# Mutating an antibody Fv against lipoate–protein ligase

The starting design was an antibody Fv, a pair of heavy and light variable domains, directed at lipoate–protein ligase from Candidatus Kinetoplastibacterium. How it sat on the target could not be predicted with confidence. All structures and effects described here were computed, and none was confirmed by experiment.

Target sequence: MKTLHSKYKVPNGKLIIADIVIEDSLIKEIQISGDFFLEPPIVLEMINKALIGLSIQTNMQEIKTIINRAIPENTVFFGFSPESIAITILKAFTNE

Starting design: VH: QVQLQESGPGLVKPSQTLSLTCSFSGFSLSSSNVAVGWIRQPSGKGLEWLAYIFTERFIRYNPSLKSRLTISKDTSKNQVSLKITSVTAADTAVYFCARILSNTFAYWGQGTLVTVSS VL: DIQMTQSTSSLSASVGDRVTITCRASQRVYRFLAWYQQKPGKAVKLLIYYANKLQSGVPSRFSGSGSGTDYTLTISSLQQEDFATYFCQQNMSDPWTFGQGTKLEIK

Modelled complex:
Amino acid sequence: MKTLHSKYKVPNGKLIIADIVIEDSLIKEIQISGDFFLEPPIVLEMINKALIGLSIQTNMQEIKTIINRAIPENTVFFGFSPESIAITILKAFTNE
Amino acid sequence: QVQLQESGPGLVKPSQTLSLTCSFSGFSLSSSNVAVGWIRQPSGKGLEWLAYIFTERFIRYNPSLKSRLTISKDTSKNQVSLKITSVTAADTAVYFCARILSNTFAYWGQGTLVTVSS
Amino acid sequence: DIQMTQSTSSLSASVGDRVTITCRASQRVYRFLAWYQQKPGKAVKLLIYYANKLQSGVPSRFSGSGSGTDYTLTISSLQQEDFATYFCQQNMSDPWTFGQGTKLEIK
Repeated sequence: MKTLHSKYKVPNGKLIIADIVIEDSLIKEIQISGDFFLEPPIVLEMINKALIGLSIQTNMQEIKTIINRAIPENTVFFGFSPESIAITILKAFTNE
Repeated sequence: QVQLQESGPGLVKPSQTLSLTCSFSGFSLSSSNVAVGWIRQPSGKGLEWLAYIFTERFIRYNPSLKSRLTISKDTSKNQVSLKITSVTAADTAVYFCARILSNTFAYWGQGTLVTVSS
Repeated sequence: DIQMTQSTSSLSASVGDRVTITCRASQRVYRFLAWYQQKPGKAVKLLIYYANKLQSGVPSRFSGSGSGTDYTLTISSLQQEDFATYFCQQNMSDPWTFGQGTKLEIK
């Protein structure tokens, strides 16, 4: 098991934090947090669950697709986006 | 440094409208994605969420009070207001405003006491 | 509505003790659970958000845990300044609701 951590400040937006547990090169656990606002709040848990099992060899488009499939149509993001979440996650994978 | 300050009338007669204002320093309502909420606490009792506002089109009210509440944001004055209509003695409480971060009440004002009395 | 229950209304402990305050939700809140500290004459202070995330500026002796419906706030070594009332709050669904509070009294 390996624990990864990253932060990304969205330009003109909010801070996103990713805490990731990796096992066998796969996301075992992930927690997205930060000073952003997400409505409805349960969608954050839906995003976290949808990312479990994703390979560390992933890419921007794959992460965005997973997030967009997991979220209800009426989801509102304030200060961040599926893309900025993906940037934060990929940043964690490139940390030493 | 984020600071919030509530302003209210102190005393309100039954059946009148209670008007509260929350003023801010250390952040701007116009330059950031900022949500603000209101909470109250009757003497010796627990906390009750009243409302929050993110934008004029994104407002949430406590359903038990929704028909009597109006929350609004004035970005030019850097203020948020709450109105409660048709007040009774049950509306006597300390009223707090708070900045919402991470979907939680991250920074609170000191509170302002409002008494509803004849 | 999701009801938040703090079964202990008052708790006495000594400086240096490990203190645990519990909170139960009437249905799952998926870690959308915060803890607040209220002291007389002071602004309410956020301690913990998302069940286990420590708010900036809060001493590390405070921690949160739990999942599902059962959550706890722990103070690992009680200090004199921790005399206060502690509230849990769910922010998973409207209305956002608070527990009744637990008053921590120092022996």

Residues are numbered sequentially along each chain, without an antibody numbering scheme, and those marked heavy or light belong to the antibody. Each design was made from, and compared with, the baseline, meaning the best design up to that point.

## Across the heavy and light loops

The first mutation was heavy Ala35→Asp in CDR-H1, where the alanine had no identifiable partner on the target. The design ranked lower than the baseline, and its placement was also uncertain. A charge may be hard to accommodate in place of a small methyl group, but no contacts were available to support that reading.

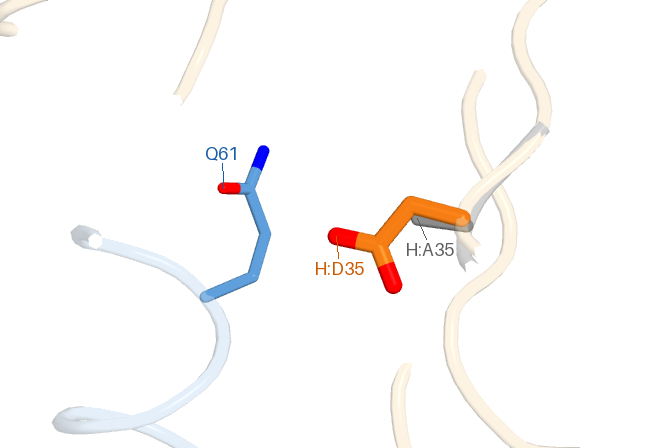
Heavy Ala35→Asp near target Gln61, with the old binder laid onto the new pose, the old side chain in gray, the new one in orange and target residues in blue. These views use one predicted model apiece and draw its polar contacts as dashes; the text follows the consensus of the predictions, so the two can differ.

Light Phe32→Lys replaced a CDR-L1 aromatic ring, whose contacts were unknown, with a flexible, positively charged side chain. The predicted effect was negative. No reliable pose emerged, so the loss of a flat hydrophobic surface was only a possible cause.

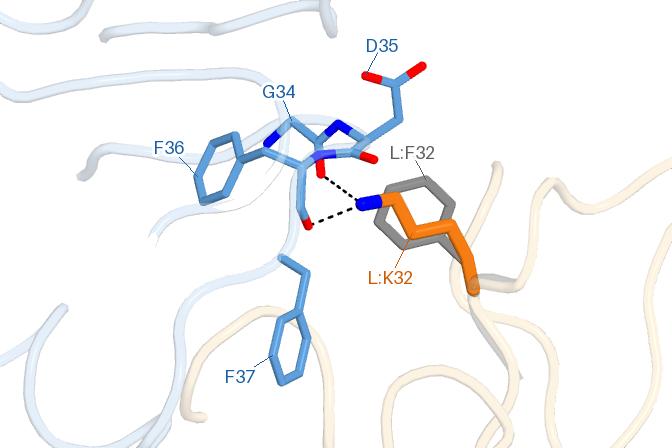
Light Phe32→Lys with target Gly34, Asp35, Phe36 and Phe37, the old binder superimposed on the new pose.

In CDR-L2, light Tyr50→Asn exchanged another ring with no assigned partner for a short amide. This design underperformed in silico and remained ambiguously placed. Asparagine can still form hydrogen bonds, but it may have lacked the reach and packing area of tyrosine.

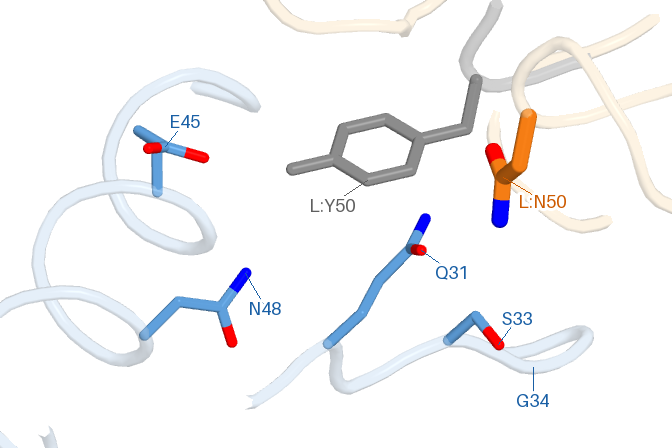
Light Tyr50→Asn with target Gln31, Ser33, Gly34, Glu45 and Asn48.

Heavy Asn103→Arg put a long cationic side chain into CDR-H3, where the asparagine's role was undefined. It ranked worse. The complex was too uncertain to show whether length or charge was responsible.

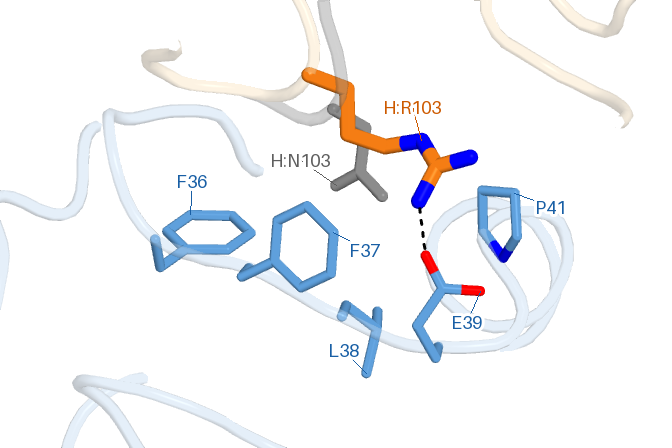
Heavy Asn103→Arg beside target Phe36, Phe37, Leu38, Glu39 and Pro41.

Heavy Phe58→Ile kept a CDR-H2 position of unknown contacts hydrophobic while trading a ring for a branched chain. The result was a poorer predicted binder, again without a dependable pose. Hydrophobicity alone was apparently not enough here.

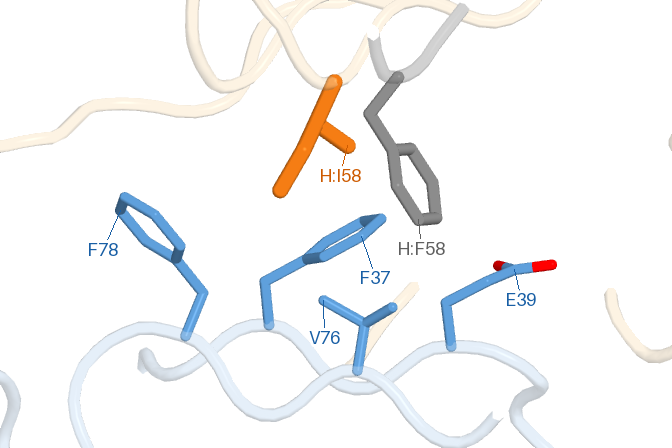
Heavy Phe58→Ile with target Phe37, Glu39, Val76 and Phe78.

Light Tyr30→Asn shortened a CDR-L1 side chain that could not be located against the target. Its predicted effect was negative. The orientation stayed unresolved, leaving lost aromatic surface as a tentative explanation.

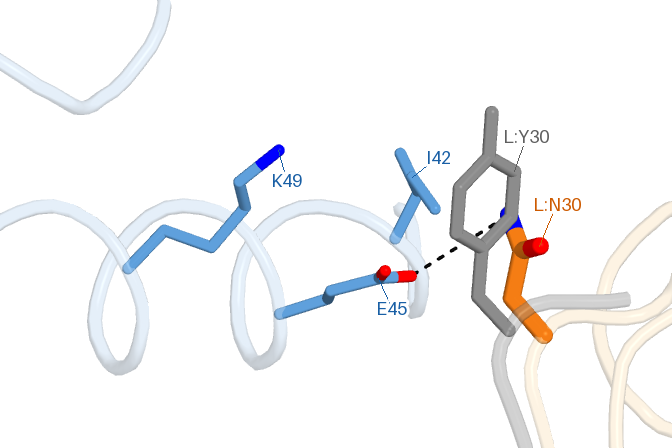
Light Tyr30→Asn near target Ile42, Glu45 and Lys49.

Light Tyr50→Glu tested an acid in place of the CDR-L2 tyrosine, still without known partners. The design ranked lower and gave no trustworthy contacts. Since both a neutral and a charged replacement had fallen behind, removal of the ring was the simplest shared cause.

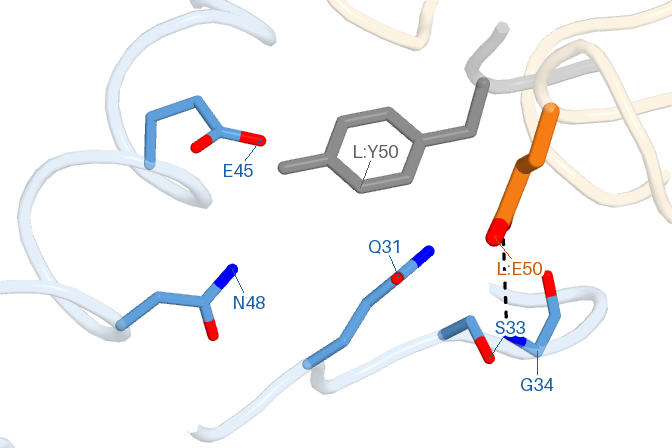
Light Tyr50→Glu with target Gln31, Ser33, Gly34, Glu45 and Asn48.

Further along that loop, light Lys53→Gln removed a positive charge with no established partner while keeping a polar side chain. It underperformed the baseline in silico. The charge may have been useful, although the uncertain placement could not show how.

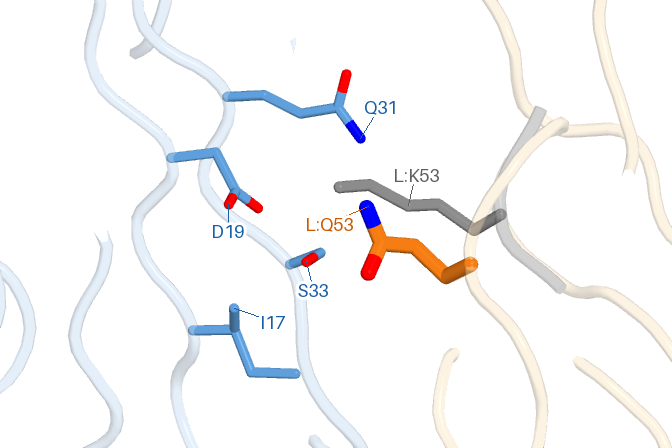
Light Lys53→Gln with target Ile17, Asp19, Gln31 and Ser33.

Heavy Asn103→Lys replaced the unplaced CDR-H3 amide with a flexible amine. This was a poorer predicted binder, with no settled orientation. Together with the arginine result, it suggested that long basic residues did not suit the position.

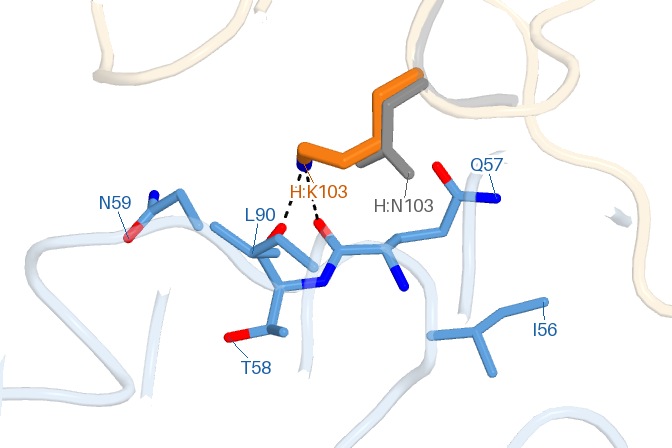
Heavy Asn103→Lys with target Ile56, Gln57, Thr58, Asn59 and Leu90, the old binder laid onto the new pose.

Heavy Asn103→Tyr put an uncharged aromatic at the same site. It ranked worse, and its contacts were equally unclear. Positive charge therefore seemed unlikely to be the whole problem, since all of these replacements also added bulk and removed the amide.

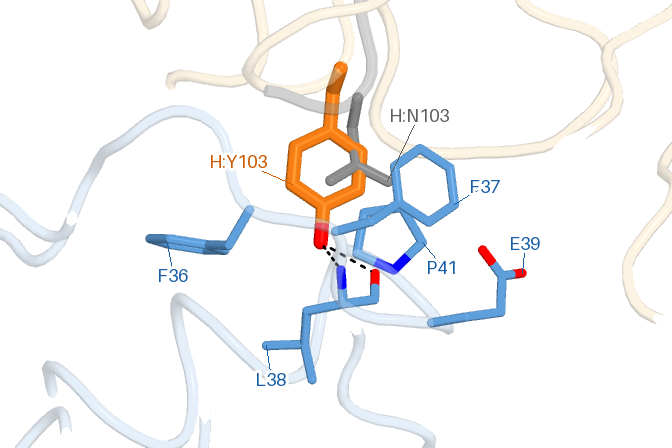
Heavy Asn103→Tyr beside target Phe36, Phe37, Leu38, Glu39 and Pro41.

Light Asn52→Leu swapped a polar CDR-L2 residue with no assigned contact for a hydrophobic one of similar size. The predicted effect was negative, and no reliable structure explained why. The starting design remained the baseline.

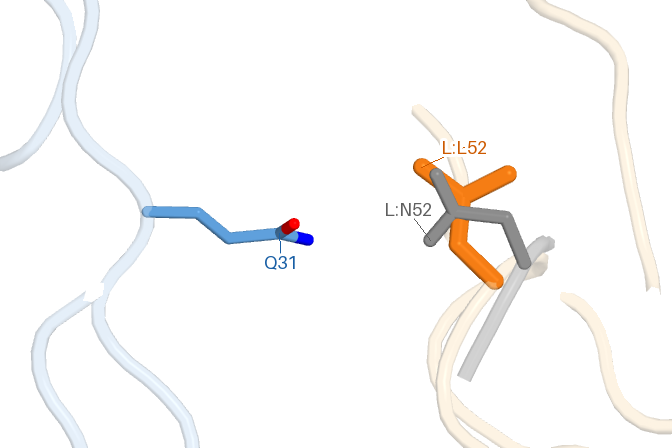
Light Asn52→Leu near target Gln31.

## CDR-H3 and CDR-L1

Heavy Leu101→Gln swapped a hydrophobic CDR-H3 residue with no assigned contact for a polar one. The design ranked higher and became the baseline. The Fv could now be placed with confidence, with heavy Gln101 resting against target Asp35. An amide is plausibly a better neighbor for a carboxylate than leucine is, although no hydrogen bond between them was predicted.

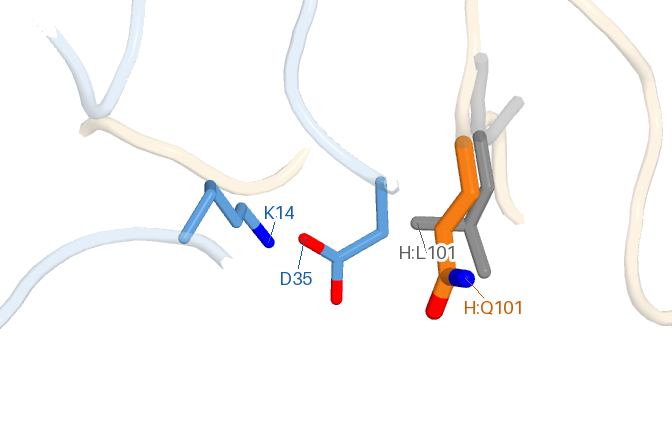
Heavy Leu101→Gln with target Lys14 and Asp35.

Light Phe32→Trp enlarged a CDR-L1 ring that, in this baseline, lay against the helical target residues Pro41, Ile42 and Leu44. It ranked far better and was carried forward. The tryptophan kept the packing with Pro41 and Leu44, gave up Ile42 and formed a hydrogen bond to the Pro41 backbone. Light Arg31 also came into contact with target Gln31.

The indole probably suited this site because it combines a broad hydrophobic face with an NH donor that phenylalanine lacks. Lysine, tried earlier, could donate hydrogen bonds but offered no such face.

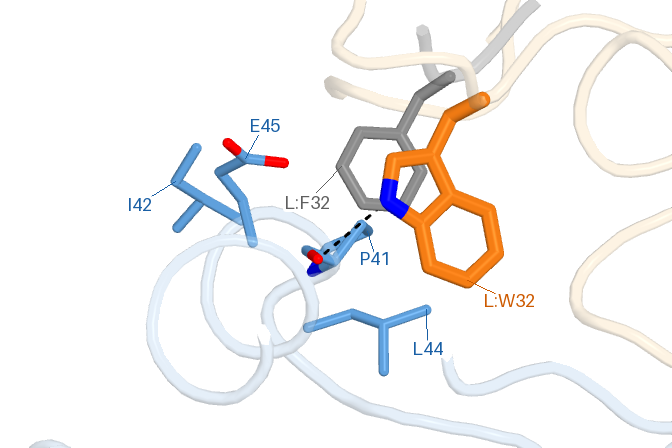
Light Phe32→Trp with target Pro41, Ile42, Leu44 and Glu45.

## CDR-H1, CDR-H3 and CDR-L3

Heavy Asn33→Tyr changed a CDR-H1 residue that hydrogen-bonded to the backbone of target Gly79 and, through its own backbone, to target Lys14. The design outperformed the baseline in silico and replaced it. The tyrosine retained the Lys14 bond and lost the one to Gly79, instead lying across target Gly13, Phe78 and Gly79. Elsewhere, light Tyr50 lost contact with target Ser33. Glycines leave the main chain open to a flat ring, and the added packing seemingly outweighed these losses.

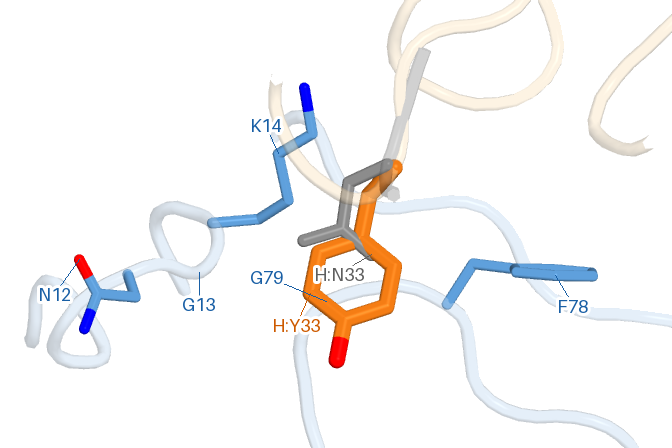
Heavy Asn33→Tyr with target Asn12, Gly13, Lys14, Phe78 and Gly79.

Heavy Asn103→Trp returned to CDR-H3, where the asparagine now touched target Phe37 and hydrogen-bonded to the Leu38 backbone. The predicted effect was strongly negative. Tryptophan preserved those interactions and added packing against target Leu38 and Glu39, but neighboring heavy Ser102 lost its main-chain hydrogen bond with target Phe36. The bulky ring may have pushed the loop out of close backbone pairing, at a cost the extra surface could not repay.

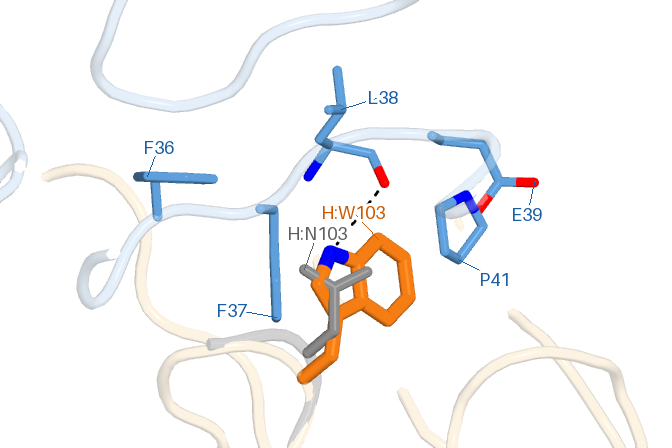
Heavy Asn103→Trp beside target Phe36, Phe37, Leu38, Glu39 and Pro41.

Light Asn91→Gln lengthened a CDR-L3 amide that only grazed target Pro41. The design ranked about the same, and the baseline kept its asparagine. Glutamine made similarly marginal contact with Pro41, so the extra methylene probably changed little at the interface.

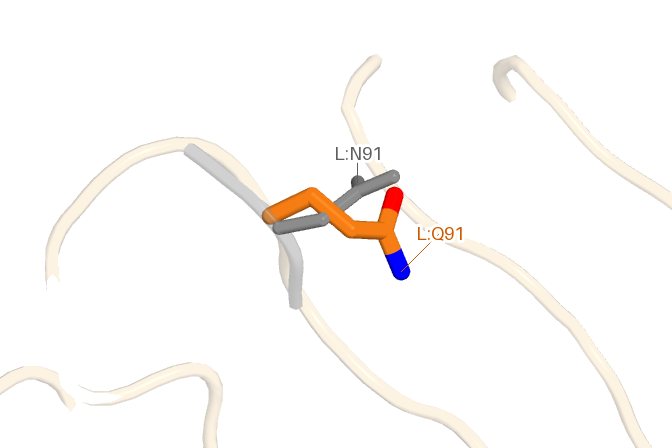
Light Asn91→Gln, with no target residue close enough to be drawn.

## CDR-H2 and CDR-H3 around target Phe37

Heavy Phe54→Leu reduced a CDR-H2 side chain that sat against target Phe37 and Phe78. This was a better predicted binder and became the baseline. Leucine still reached both rings, while heavy Thr55 gained contact with target Phe78 and heavy Tyr33 with target Asn12. Heavy Phe58, meanwhile, lost its contacts with target Phe37 and Phe78. The smaller residue may have let the heavy loops settle more comfortably around this aromatic patch while keeping it covered.

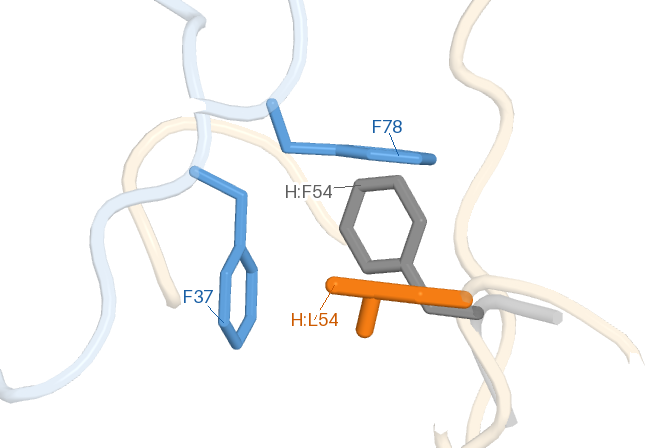
Heavy Phe54→Leu with target Phe37 and Phe78.

Heavy Asn103→Leu substituted a similarly sized hydrocarbon for the amide that contacted target Phe37 and bonded to the Leu38 backbone. It ranked far lower and was not kept. The Fv adopted a different pose, with the leucine against target Ile42, Glu45 and Met46. A leucine side chain cannot hydrogen-bond, so an anchor for the previous pose was probably lost. Taken with arginine, lysine, tyrosine and tryptophan, this suggested that the position needed both compactness and polarity.

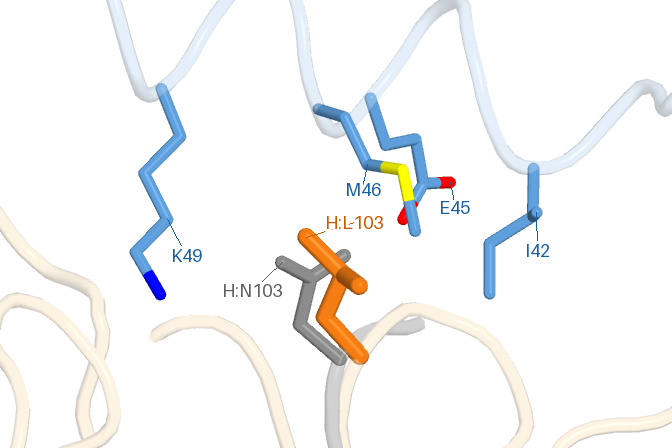
Heavy Asn103→Leu with target Ile42, Glu45, Met46 and Lys49, the old binder superimposed on the new pose.

## The whole interface

The best design combined heavy Asn33→Tyr/Phe54→Leu/Leu101→Gln with light Phe32→Trp. It ranked far better than the start and had a confidently predicted interface.

Final design: VH: QVQLQESGPGLVKPSQTLSLTCSFSGFSLSSSYVAVGWIRQPSGKGLEWLAYILTERFIRYNPSLKSRLTISKDTSKNQVSLKITSVTAADTAVYFCARIQSNTFAYWGQGTLVTVSS VL: DIQMTQSTSSLSASVGDRVTITCRASQRVYRWLAWYQQKPGKAVKLLIYYANKLQSGVPSRFSGSGSGTDYTLTISSLQQEDFATYFCQQNMSDPWTFGQGTKLEIK

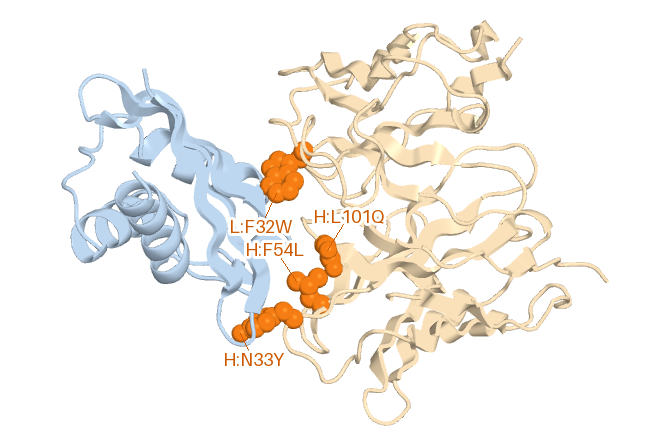
The final complex, with the target in pale blue, the binder in pale orange and the side chains that differ from the start as orange spheres.

At the center, the predictions favored a CDR-H3 that followed the target's backbone. Heavy Ser102 hydrogen-bonded to the main chain of target Gly34, Asp35 and Phe36, and heavy Asn103 to that of Leu38. Beside target Asp35, polar glutamine was preferred to leucine at heavy position 101.

Around that center, they favored hydrophobic side chains of suitable size. Heavy Tyr52, Leu54 and Ile100 and light Trp96 gathered around target Phe37, while heavy Tyr33, Leu54 and Thr55 covered target Phe78. A ring was preferred at heavy position 33, but the smaller leucine at 54. On the target helix, the most favorable mutation gave light position 32 an aromatic that could also donate a hydrogen bond.

The final pose also suggested reasons to keep several original residues. Light Tyr30 lay against target Ile42 and Glu45, light Tyr50 bonded to target Gln31 and touched Leu44, and heavy Phe58 met target Glu39 and Val76. Light Lys53 formed a salt bridge with target Asp19. The predictions argued against removing those rings or that charge, and against lysine at light 32, aspartate at heavy 35 or leucine at light 52. Above all, they favored keeping the small amide at heavy position 103, where every larger or nonpolar replacement tried ranked lower.